Client: A lysine projects from a helix of my target, bacterial thioredoxin 1, with aspartates close by on either side. How does my nanobody meet it?

The target sequence: MEEWKPDQLKQSLDNGDKVFLKLWKRGCGICKLSNSATDRMEKNNTHGLTFAKINVDDHPEMLDLAGTGSLPLFFVFADKEKKGMYTGFKGLEKLQEFVDESLS

The starting nanobody: DVQLVESGGGLVQPGGSLRLSCAYSGSNFRIIIMDWYRQAPGKERELVAGIYRNRRTGADSTNYADSVKGRFTISRDSAKNTVYLQMNSLKPEDTAVYYCNALVKRGRRVGLYWGQGTQVTVSS

In silico complex, binder last:
């Protein structure tokens, strides 16, 4: 997954891309646990998503996408808007289900 | 819905100053990030300056492109629903259409909004 700054998210949304976005921070154990699952999802990429992550220690404004919440946070964007939000990590199957439902 | 309207562009001599305004309007929304972008003819659109409210401190945080640091200042007047770009020491290479752009939250919806742009021309 590529590390983005917020302007890269805004440019991708402006292009009309489908985006899978992870918000993470340093020292987040659950964020680390999700890494292999999100790498597999990016490799298999059944929806033509652009996969990206943003570090909220460097970009705390990104937490406003959710209001508040525990990390990691996952978002699906399409058609220049947020289609879904998923908090935490409960395995690849649940996260893939979230993506599929967000885009259905 | 959310609308952004830029104003304050015009023709100015090198070394002059302009203040751009981005007035934002709509109901039940929150600006996550407000940015100024610019695009010169035949060039890609580039980020100029950005502003957001740090929720922990309550203070505004700002950032600038290297090409404008020390010359441009972004600021916010929340009472007037306006973000400003003060542009000092203008150069011919600052000639561009300037756009404001916002990432906005409305309830559970998050979306991207652009203004229509305002022309800045720096020429002797």
């Amino acid at each position: 997954m590529e590390e983005w700054k917020p302007d890269q998210l805004k440019q991708s949304l402006d292009n009309g891309d489908k985006v899978f976005l992870k918000l993470w921070k340093r020292g987040c154990g659950i964020c680390k646990l999700s890494n292999s699952a999100t790498d597999r999802m990016e490799k298999n990429n059944t929806h033509g998503l652009t996969f990206a992550k943003i570090n909220v220690d460097d970009h705390p404004e990104m937490l406003d996408l959710a209001g508040t919440g525990s990390l990691p946070l996952f978002f699906v964007f399409a058609d220049k808007e947020k289609k879904g939000m998923y908090t935490g990590f409960k395995g690849l199957e649940k996260l893939q289900e979230f993506v599929d439902e967000s885009l259905s | 819905d959310v609308q952004l309207v830029e104003s304050g562009g015009g023709l100015v001599q090198p070394g002059g100053s302009l203040r751009l305004s981005c007035a934002y309007s709509g109901s039940n929304f929150r600006i996550i990030i407000m940015d100024w972008y610019r695009q010169a003819p035949g060039k890609e659109r580039e980020l100029v300056a950005g502003i957001y409210r740090n929720r922990r401190t309550g203070a505004d945080s700002t950032n600038y492109a290297d090409s404008v640091k020390g010359r441009f200042t972004i600021s916010r007047d929340s009472a007037k629903n306006t973000v400003y770009l003060q542009m000092n020491s203008l150069k011919p290479e600052d000639t561009a259409v300037y756009y404001c752009n916002a990432l906005v939250k409305r309830g559970r919806r998050v979306g991207l909004y652009w203004g229509q742009g305002t022309q800045v021309t720096v020429s002797s």

Consultant: That is the target's Lys10, which forms a salt bridge with binder Asp35 and a hydrogen bond with binder Asn101, and lies against binder Leu112. The nanobody's CDR1 and CDR2 loops cover a target helix bearing Glu61, Met62, Asp64 and Leu65, while CDR3 reaches a target strand at Glu81 and Lys82. Numbering is sequential along each chain, with no antibody scheme. All structures and outcomes here are computed predictions, not measurements. Each mutant is compared with the reference, meaning the best design so far.

Client: What happens with p.Asp35Arg, p.Tyr52Trp and p.Lys105Arg in the nanobody?

Consultant: The modelled interaction gets weaker. In the reference, Asp35 in CDR1 pairs with target Lys10, Tyr52 in CDR2 rests on target Pro60 and Glu61, and Lys105 in CDR3 skims the target from Asp64 to Gly67. The mutant cannot be placed reliably, so its contacts are unknown. An arginine facing a lysine could cause repulsion, but the effects of these replacements cannot be separated.

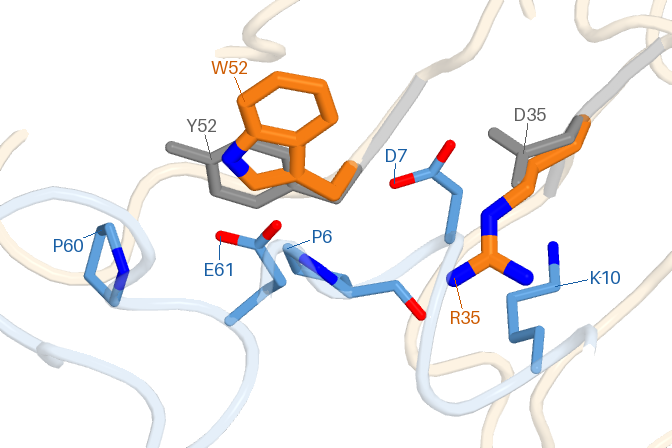
Binder replacements p.Tyr52Trp and p.Asp35Arg, with old side chains in gray, new ones in orange, and target Pro6, Asp7, Lys10, Pro60 and Glu61 in blue. The close-ups each come from a single predicted structure, whose polar contacts are dashed; only those that persist from model to model count as bonds in the text.

Client: How about p.Arg30Ser with p.Leu112Lys?

Consultant: The pair is predicted to be damaging. Arg30 in CDR1 normally makes a salt bridge with target Asp64, and Leu112 in CDR3 nestles against target Lys10, Leu13 and Asp14. No dependable arrangement emerges for the mutant. Serine gives up a charge pair, while lysine puts a positive charge beside the target's own, and either could be responsible.

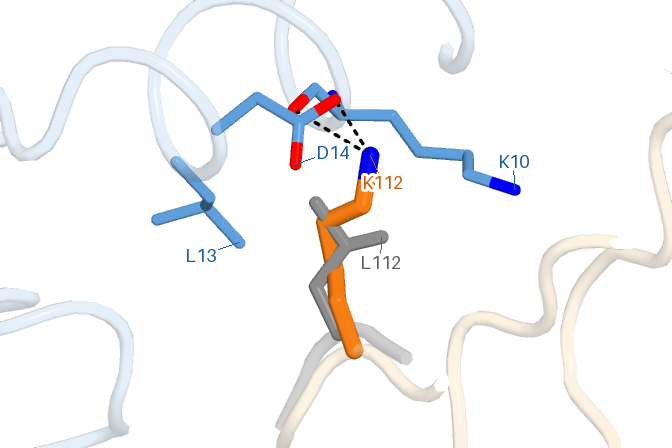
The p.Leu112Lys replacement beside target Lys10, Leu13 and Asp14.

Client: And p.Asp35Tyr alone?

Consultant: Computed binding goes down, and the nanobody's placement becomes uncertain. Tyrosine is bulky and neutral, so it cannot reproduce aspartate's salt bridge to target Lys10. With nothing else changed, this suggests that a short, acidic side chain suits the position.

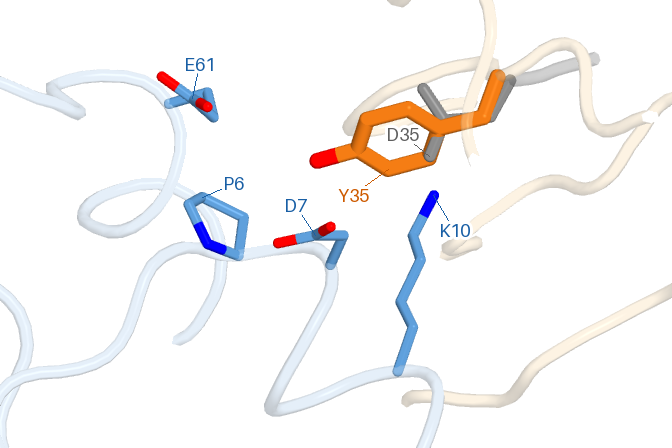
The p.Asp35Tyr replacement with target Pro6, Asp7, Lys10 and Glu61.

Client: What about p.Asp35Leu plus p.Leu103Asp?

Consultant: This mutant is expected to be a weaker binder, and it has no trustworthy bound structure. Leucine at 35 removes the charged partner of target Lys10. Leu103 in CDR3 lightly contacts target Lys10, Leu13, Met62 and Leu65, a largely hydrophobic setting where aspartate may be costly to bury. Moving the acid there apparently does not make up for losing it at 35.

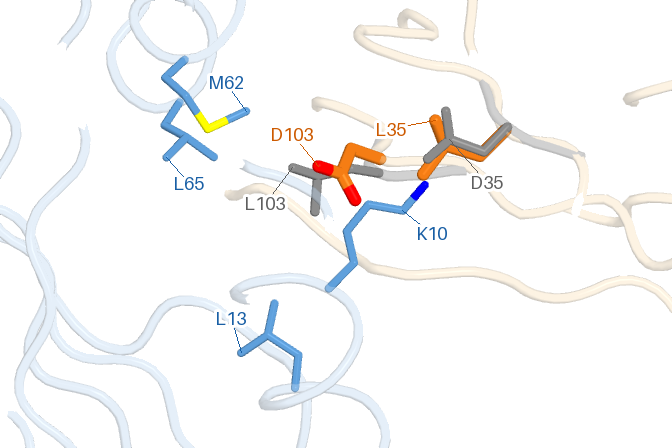
An overlay of p.Leu103Asp and p.Asp35Leu near target Lys10, Leu13, Met62 and Leu65.

Client: How do p.Lys105Arg and p.Gly111Asp fare together?

Consultant: They are predicted to be tolerated, with no real gain, so neither is kept. Arg105 only grazes target Asp64 through Gly67, as the lysine does. Asp111 in CDR3, like the glycine, just brushes target Lys80. Opposite charges can be neighbours without forming a salt bridge.

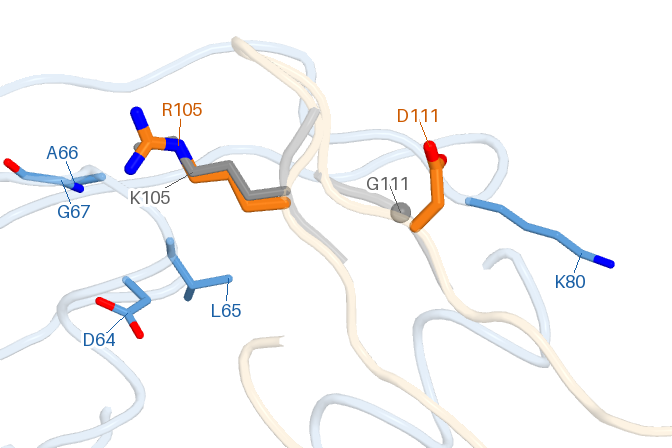
The p.Lys105Arg and p.Gly111Asp replacements with target Asp64 through Gly67 and Lys80.

Client: What do p.Leu103Val and p.Val110Gly do?

Consultant: They make the nanobody less likely to bind, by the model. Val110 in CDR3 sits against target Leu65 and Lys82, and its backbone hydrogen-bonds to that of Lys82. Glycine removes the side chain and loosens the backbone, while valine at 103 has less reach toward the target's hydrophobic residues. Either may matter, though the mutant's geometry is too uncertain to tell.

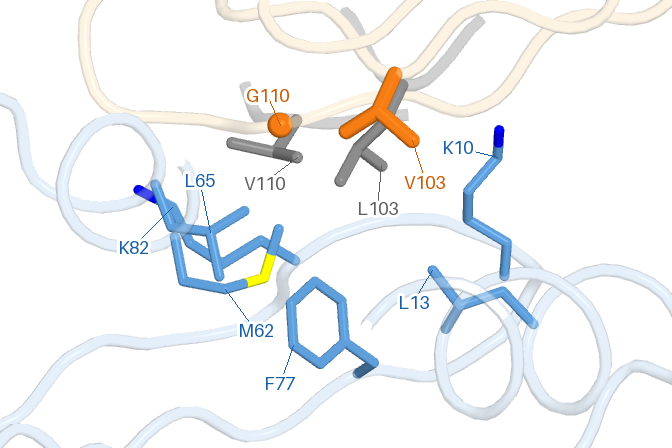
An overlay of p.Val110Gly and p.Leu103Val among target Lys10, Leu13, Met62, Leu65, Phe77 and Lys82.

Client: And p.Arg30Val with p.Arg108Lys?

Consultant: Computed binding stays about level, and the reference is unchanged. Val30 loses the salt bridge to target Asp64 and finds no lasting contact. Lys108 in CDR3 keeps the hydrogen bond to target Lys82, which uses the binder's backbone. Arg30 therefore looks dispensable here, which points tentatively to p.Leu112Lys as the trouble in the earlier pair.

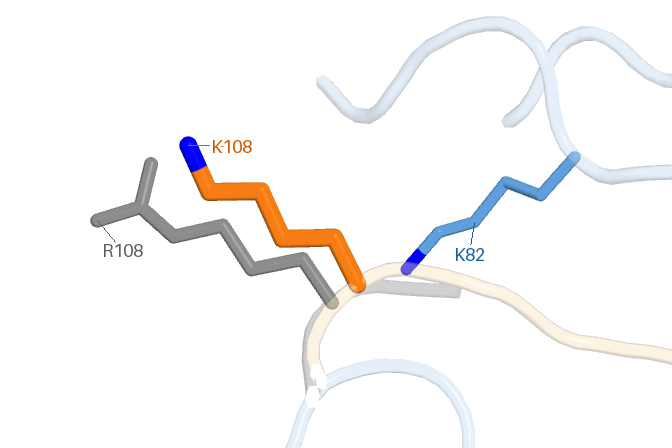
The p.Arg108Lys replacement next to target Lys82.

Client: What of p.Arg109Lys?

Consultant: The modelled interaction is about as strong as before, and the replacement is not adopted. Arg109 in CDR3 forms a salt bridge with target Glu81, whereas the lysine holds no consistent contact. That bridge seems to contribute little.

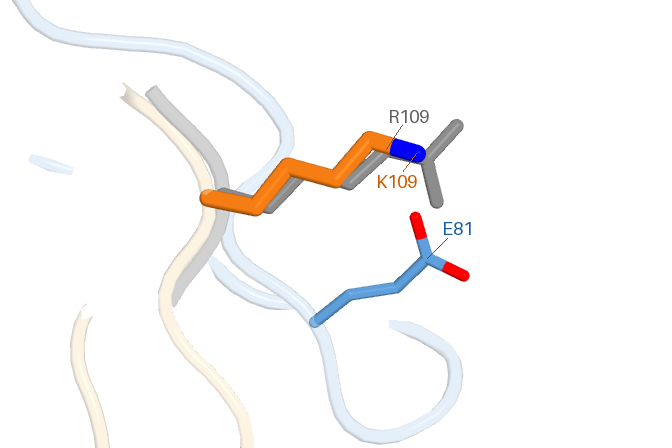
The p.Arg109Lys replacement next to target Glu81.

Client: How does p.Leu103Ala do?

Consultant: It is predicted to be damaging, and leaves no well-defined complex. Leucine makes only glancing contact with target Lys10, Leu13, Met62 and Leu65, so the contacts alone hardly explain this. It may fill space between them or support CDR3 in a way that alanine cannot.

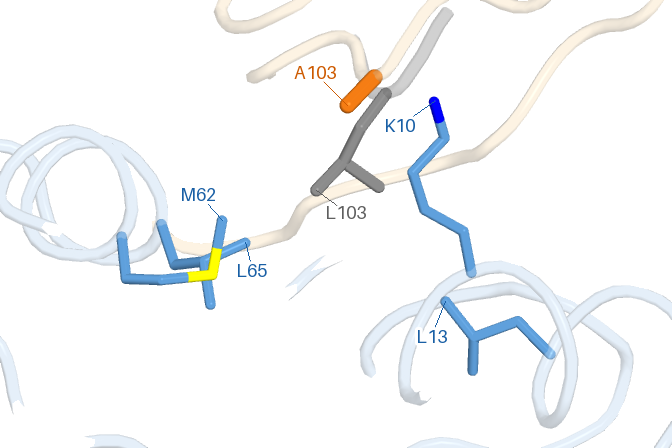
An overlay of p.Leu103Ala near target Lys10, Leu13, Met62 and Leu65.

Client: And p.Val110Leu?

Consultant: The modelled interaction gets weaker, with no reliable docking. Leucine is still hydrophobic, but it is longer and branches farther from the backbone. Valine's compact shape may fit better against target Leu65 and Lys82, and its preference for extended backbones may help it pair with the target strand.

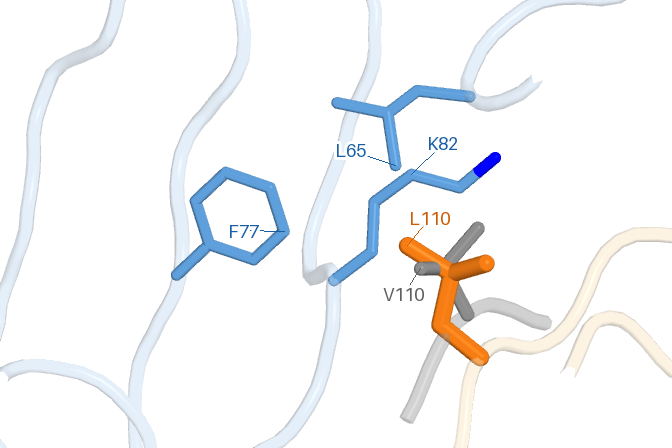
The p.Val110Leu replacement with target Leu65, Phe77 and Lys82.

Client: What comes of p.Tyr52Gly, p.Asn101Val and p.Arg108Pro?

Consultant: A weaker binder is expected. Glycine removes the ring that covers target Pro60 and Glu61, and valine cannot make Asn101's side-chain hydrogen bond to target Lys10. Proline constrains CDR3 where its backbone meets target Lys82. The mutant has no settled position on the target, and no single replacement can take the blame.

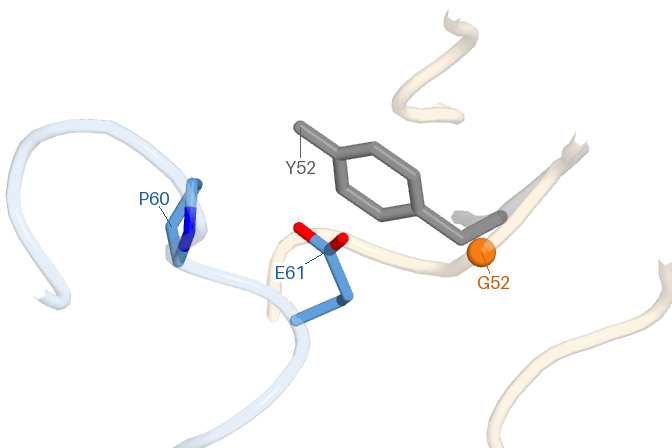
The p.Tyr52Gly replacement beside target Pro60 and Glu61.

Client: What about p.Leu103Tyr?

Consultant: Computed binding goes down, and the new contacts cannot be read with confidence. Tyrosine may be too large or too polar for the space beside target Leu13, Met62 and Leu65. Since alanine also does poorly, the position appears to favor a hydrophobic side chain of about leucine's size.

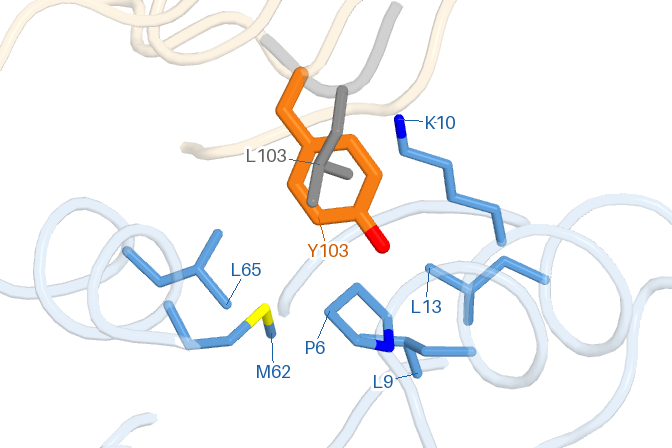
The p.Leu103Tyr replacement among target Pro6, Leu9, Lys10, Leu13, Met62 and Leu65.

Client: And the combination of p.Ile33Leu, p.Arg55Tyr and p.Leu103Glu?

Consultant: By the model, it is less likely to bind. In the reference, Ile33 in CDR1 leans on target Glu61 and Met62, and Arg55 in CDR2 pairs with target Asp64. The mutant yields no credible complex. A charge at 103 is a plausible culprit, although the reshaped side chain at 33 or the ring at 55 could contribute.

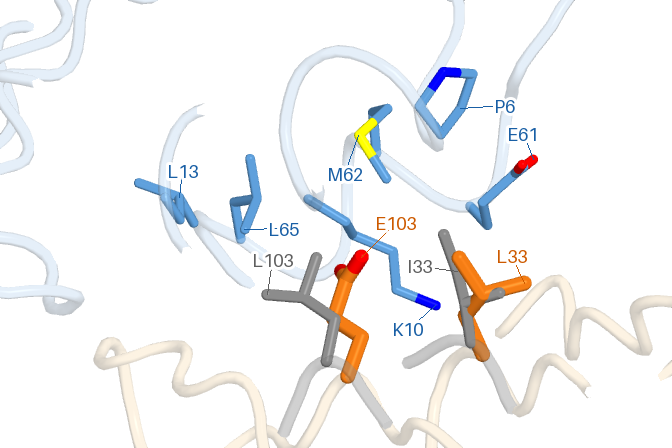
An overlay of p.Ile33Leu and p.Leu103Glu near target Lys10, Leu13, Glu61, Met62 and Leu65.

Client: What does p.Lys105Arg do by itself?

Consultant: The modelled interaction gets stronger, and this mutant becomes the reference. Where lysine only skims the end of the target helix, arginine hydrogen-bonds to the backbone of target Asp64 and lies against Leu65. Its broad guanidinium group is well suited to the carbonyls exposed at a helix end. These contacts are absent when it accompanies p.Gly111Asp, so that aspartate may cancel the benefit.

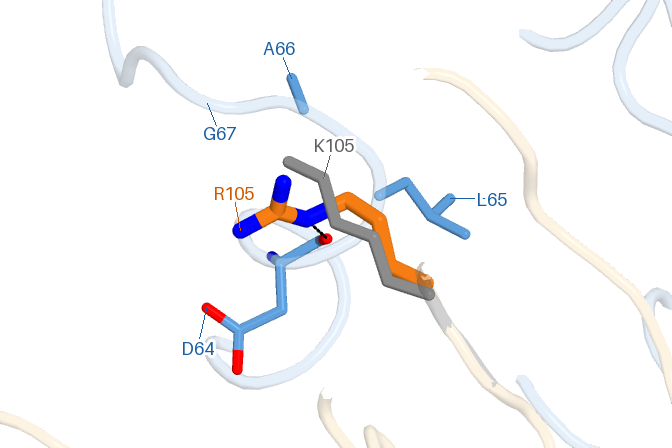
The p.Lys105Arg replacement with target Asp64, Leu65, Ala66 and Gly67.

Client: On that background, what about p.Arg55Ser, p.Arg108Pro and p.Gly111Arg?

Consultant: Together they are predicted to be advantageous, and all three join the reference. Ser55 gives up the salt bridge to target Asp64 and only brushes it, while binder Arg30 gains close contact with that residue. Pro108 keeps the backbone hydrogen bond to target Lys82 and may stiffen the loop. Arg111 lightly touches target Glu81 as well as Lys80. The credit cannot be divided, but proline is evidently acceptable here, which shifts suspicion for its earlier mutant toward p.Tyr52Gly or p.Asn101Val.

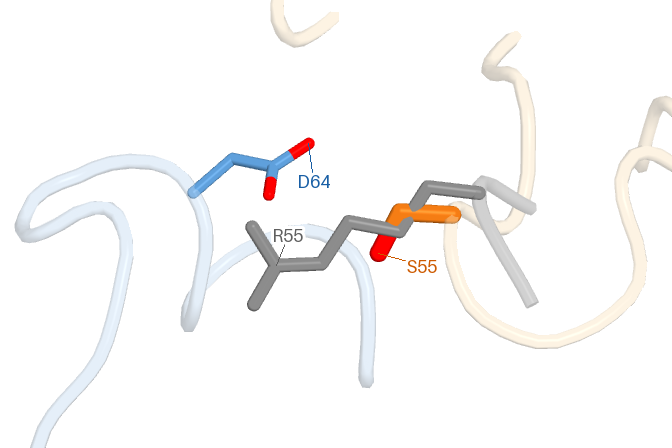
The p.Arg55Ser replacement beside target Asp64.

Client: How does p.Arg111Phe compare?

Consultant: It is expected to be a weaker binder, so Arg111 stays. Phenylalanine loses the light contact with target Lys80 and Glu81, and binder Arg30 no longer rests against target Asp64. A hydrophobic ring may be poorly suited to this charged edge, and the distant change hints at a shift in how the nanobody sits.

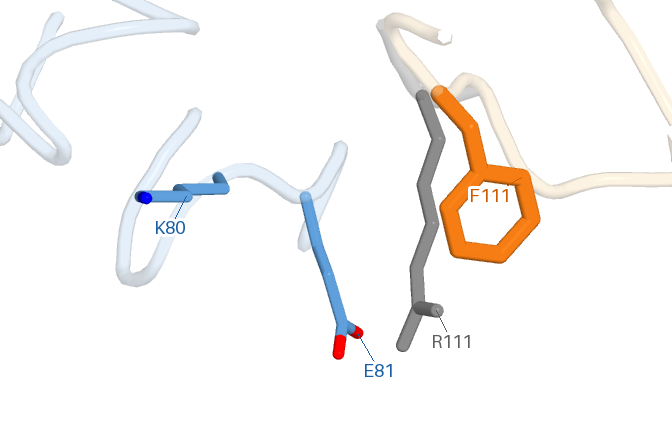
The p.Arg111Phe replacement with target Lys80 and Glu81.

Client: And p.Asp35Trp with p.Arg105Tyr?

Consultant: Computed binding goes down sharply, and no convincing bound arrangement remains. Tryptophan cannot form the salt bridge to target Lys10, and tyrosine is unlikely to reproduce arginine's hold on target Asp64, Leu65 and Ala66. Disturbing both sites at once may explain the size of the drop.

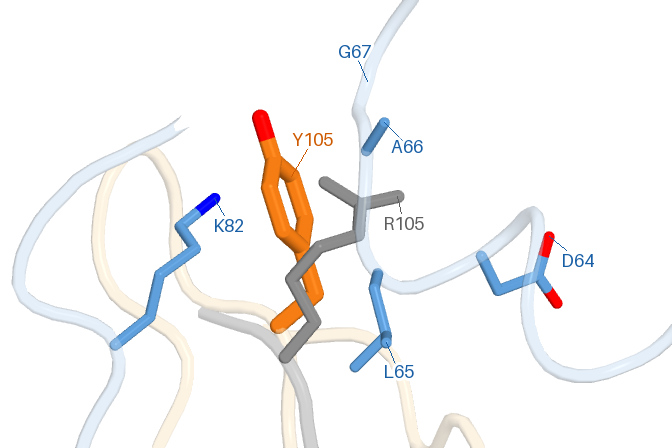
The p.Arg105Tyr replacement with target Asp64 through Gly67 and Lys82.

Client: What happens with p.Thr57Ile and p.Arg106Ser?

Consultant: The nanobody is more likely to bind, by the model, and this becomes the reference. Neither binder position 57 in CDR2 nor 106 in CDR3 keeps a consistent contact with the target, before or after, so the contacts do not explain the gain. An indirect effect on loop shape is possible.

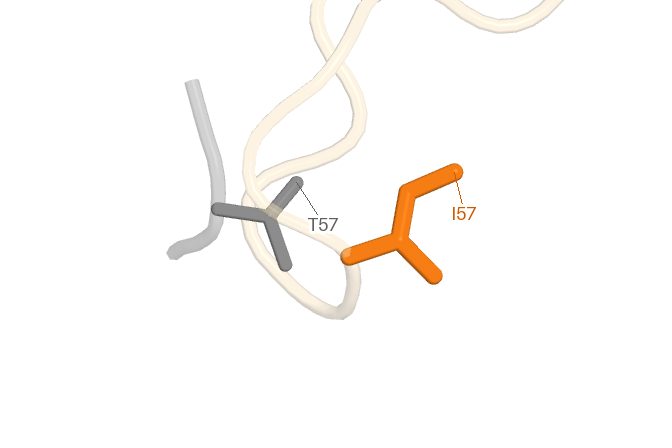
An overlay of p.Thr57Ile, with no target residue near enough to be drawn.

Client: Which design is best overall?

Consultant: The one carrying p.Arg55Ser, p.Thr57Ile, p.Lys105Arg, p.Arg106Ser, p.Arg108Pro and p.Gly111Arg. It is expected to be a far stronger binder than the starting nanobody, though confidence in its predicted interface is only moderate.

Its sequence: DVQLVESGGGLVQPGGSLRLSCAYSGSNFRIIIMDWYRQAPGKERELVAGIYRNSRIGADSTNYADSVKGRFTISRDSAKNTVYLQMNSLKPEDTAVYYCNALVRSGPRVRLYWGQGTQVTVSS

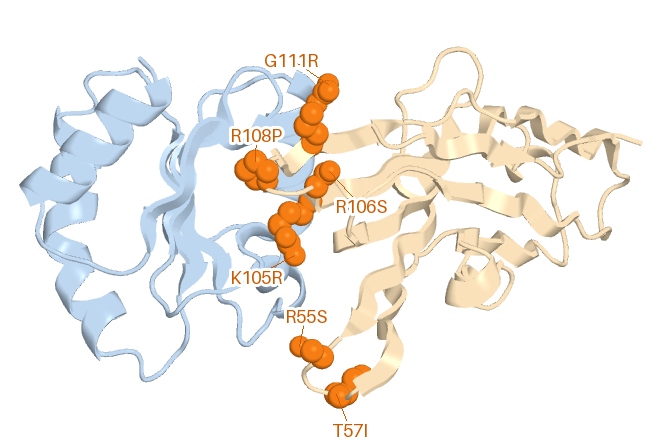
The whole final complex, with the target in pale blue, the binder in pale orange, and side chains that differ from the start as orange spheres.

Client: So what does this target want from a binder?

Consultant: Around target Lys10, the predictions favor a short acid at binder position 35 and a medium-sized hydrophobic residue, leucine, at 103. They favor arginine at 105 to engage the end of the target helix at Asp64 and Leu65, and compact valine at 110, where the backbone pairs with target Lys82. Binder Ile33, Tyr52 and Leu112 for packing, and Asn101 for hydrogen bonding, look worth keeping, though that evidence comes only from combined replacements. Binder Ile32 and Trp114 also contact the target, but are never varied.

There is more freedom at binder positions 30, 55 and 109, whose salt bridges appear expendable, and at 108, which bonds through its backbone. At 111, arginine is favored over phenylalanine. The predictions argue against losing the acid at 35, against shrinking, enlarging or charging the side chain at 103, against lengthening or removing the one at 110, and probably against placing a positive charge beside target Lys10.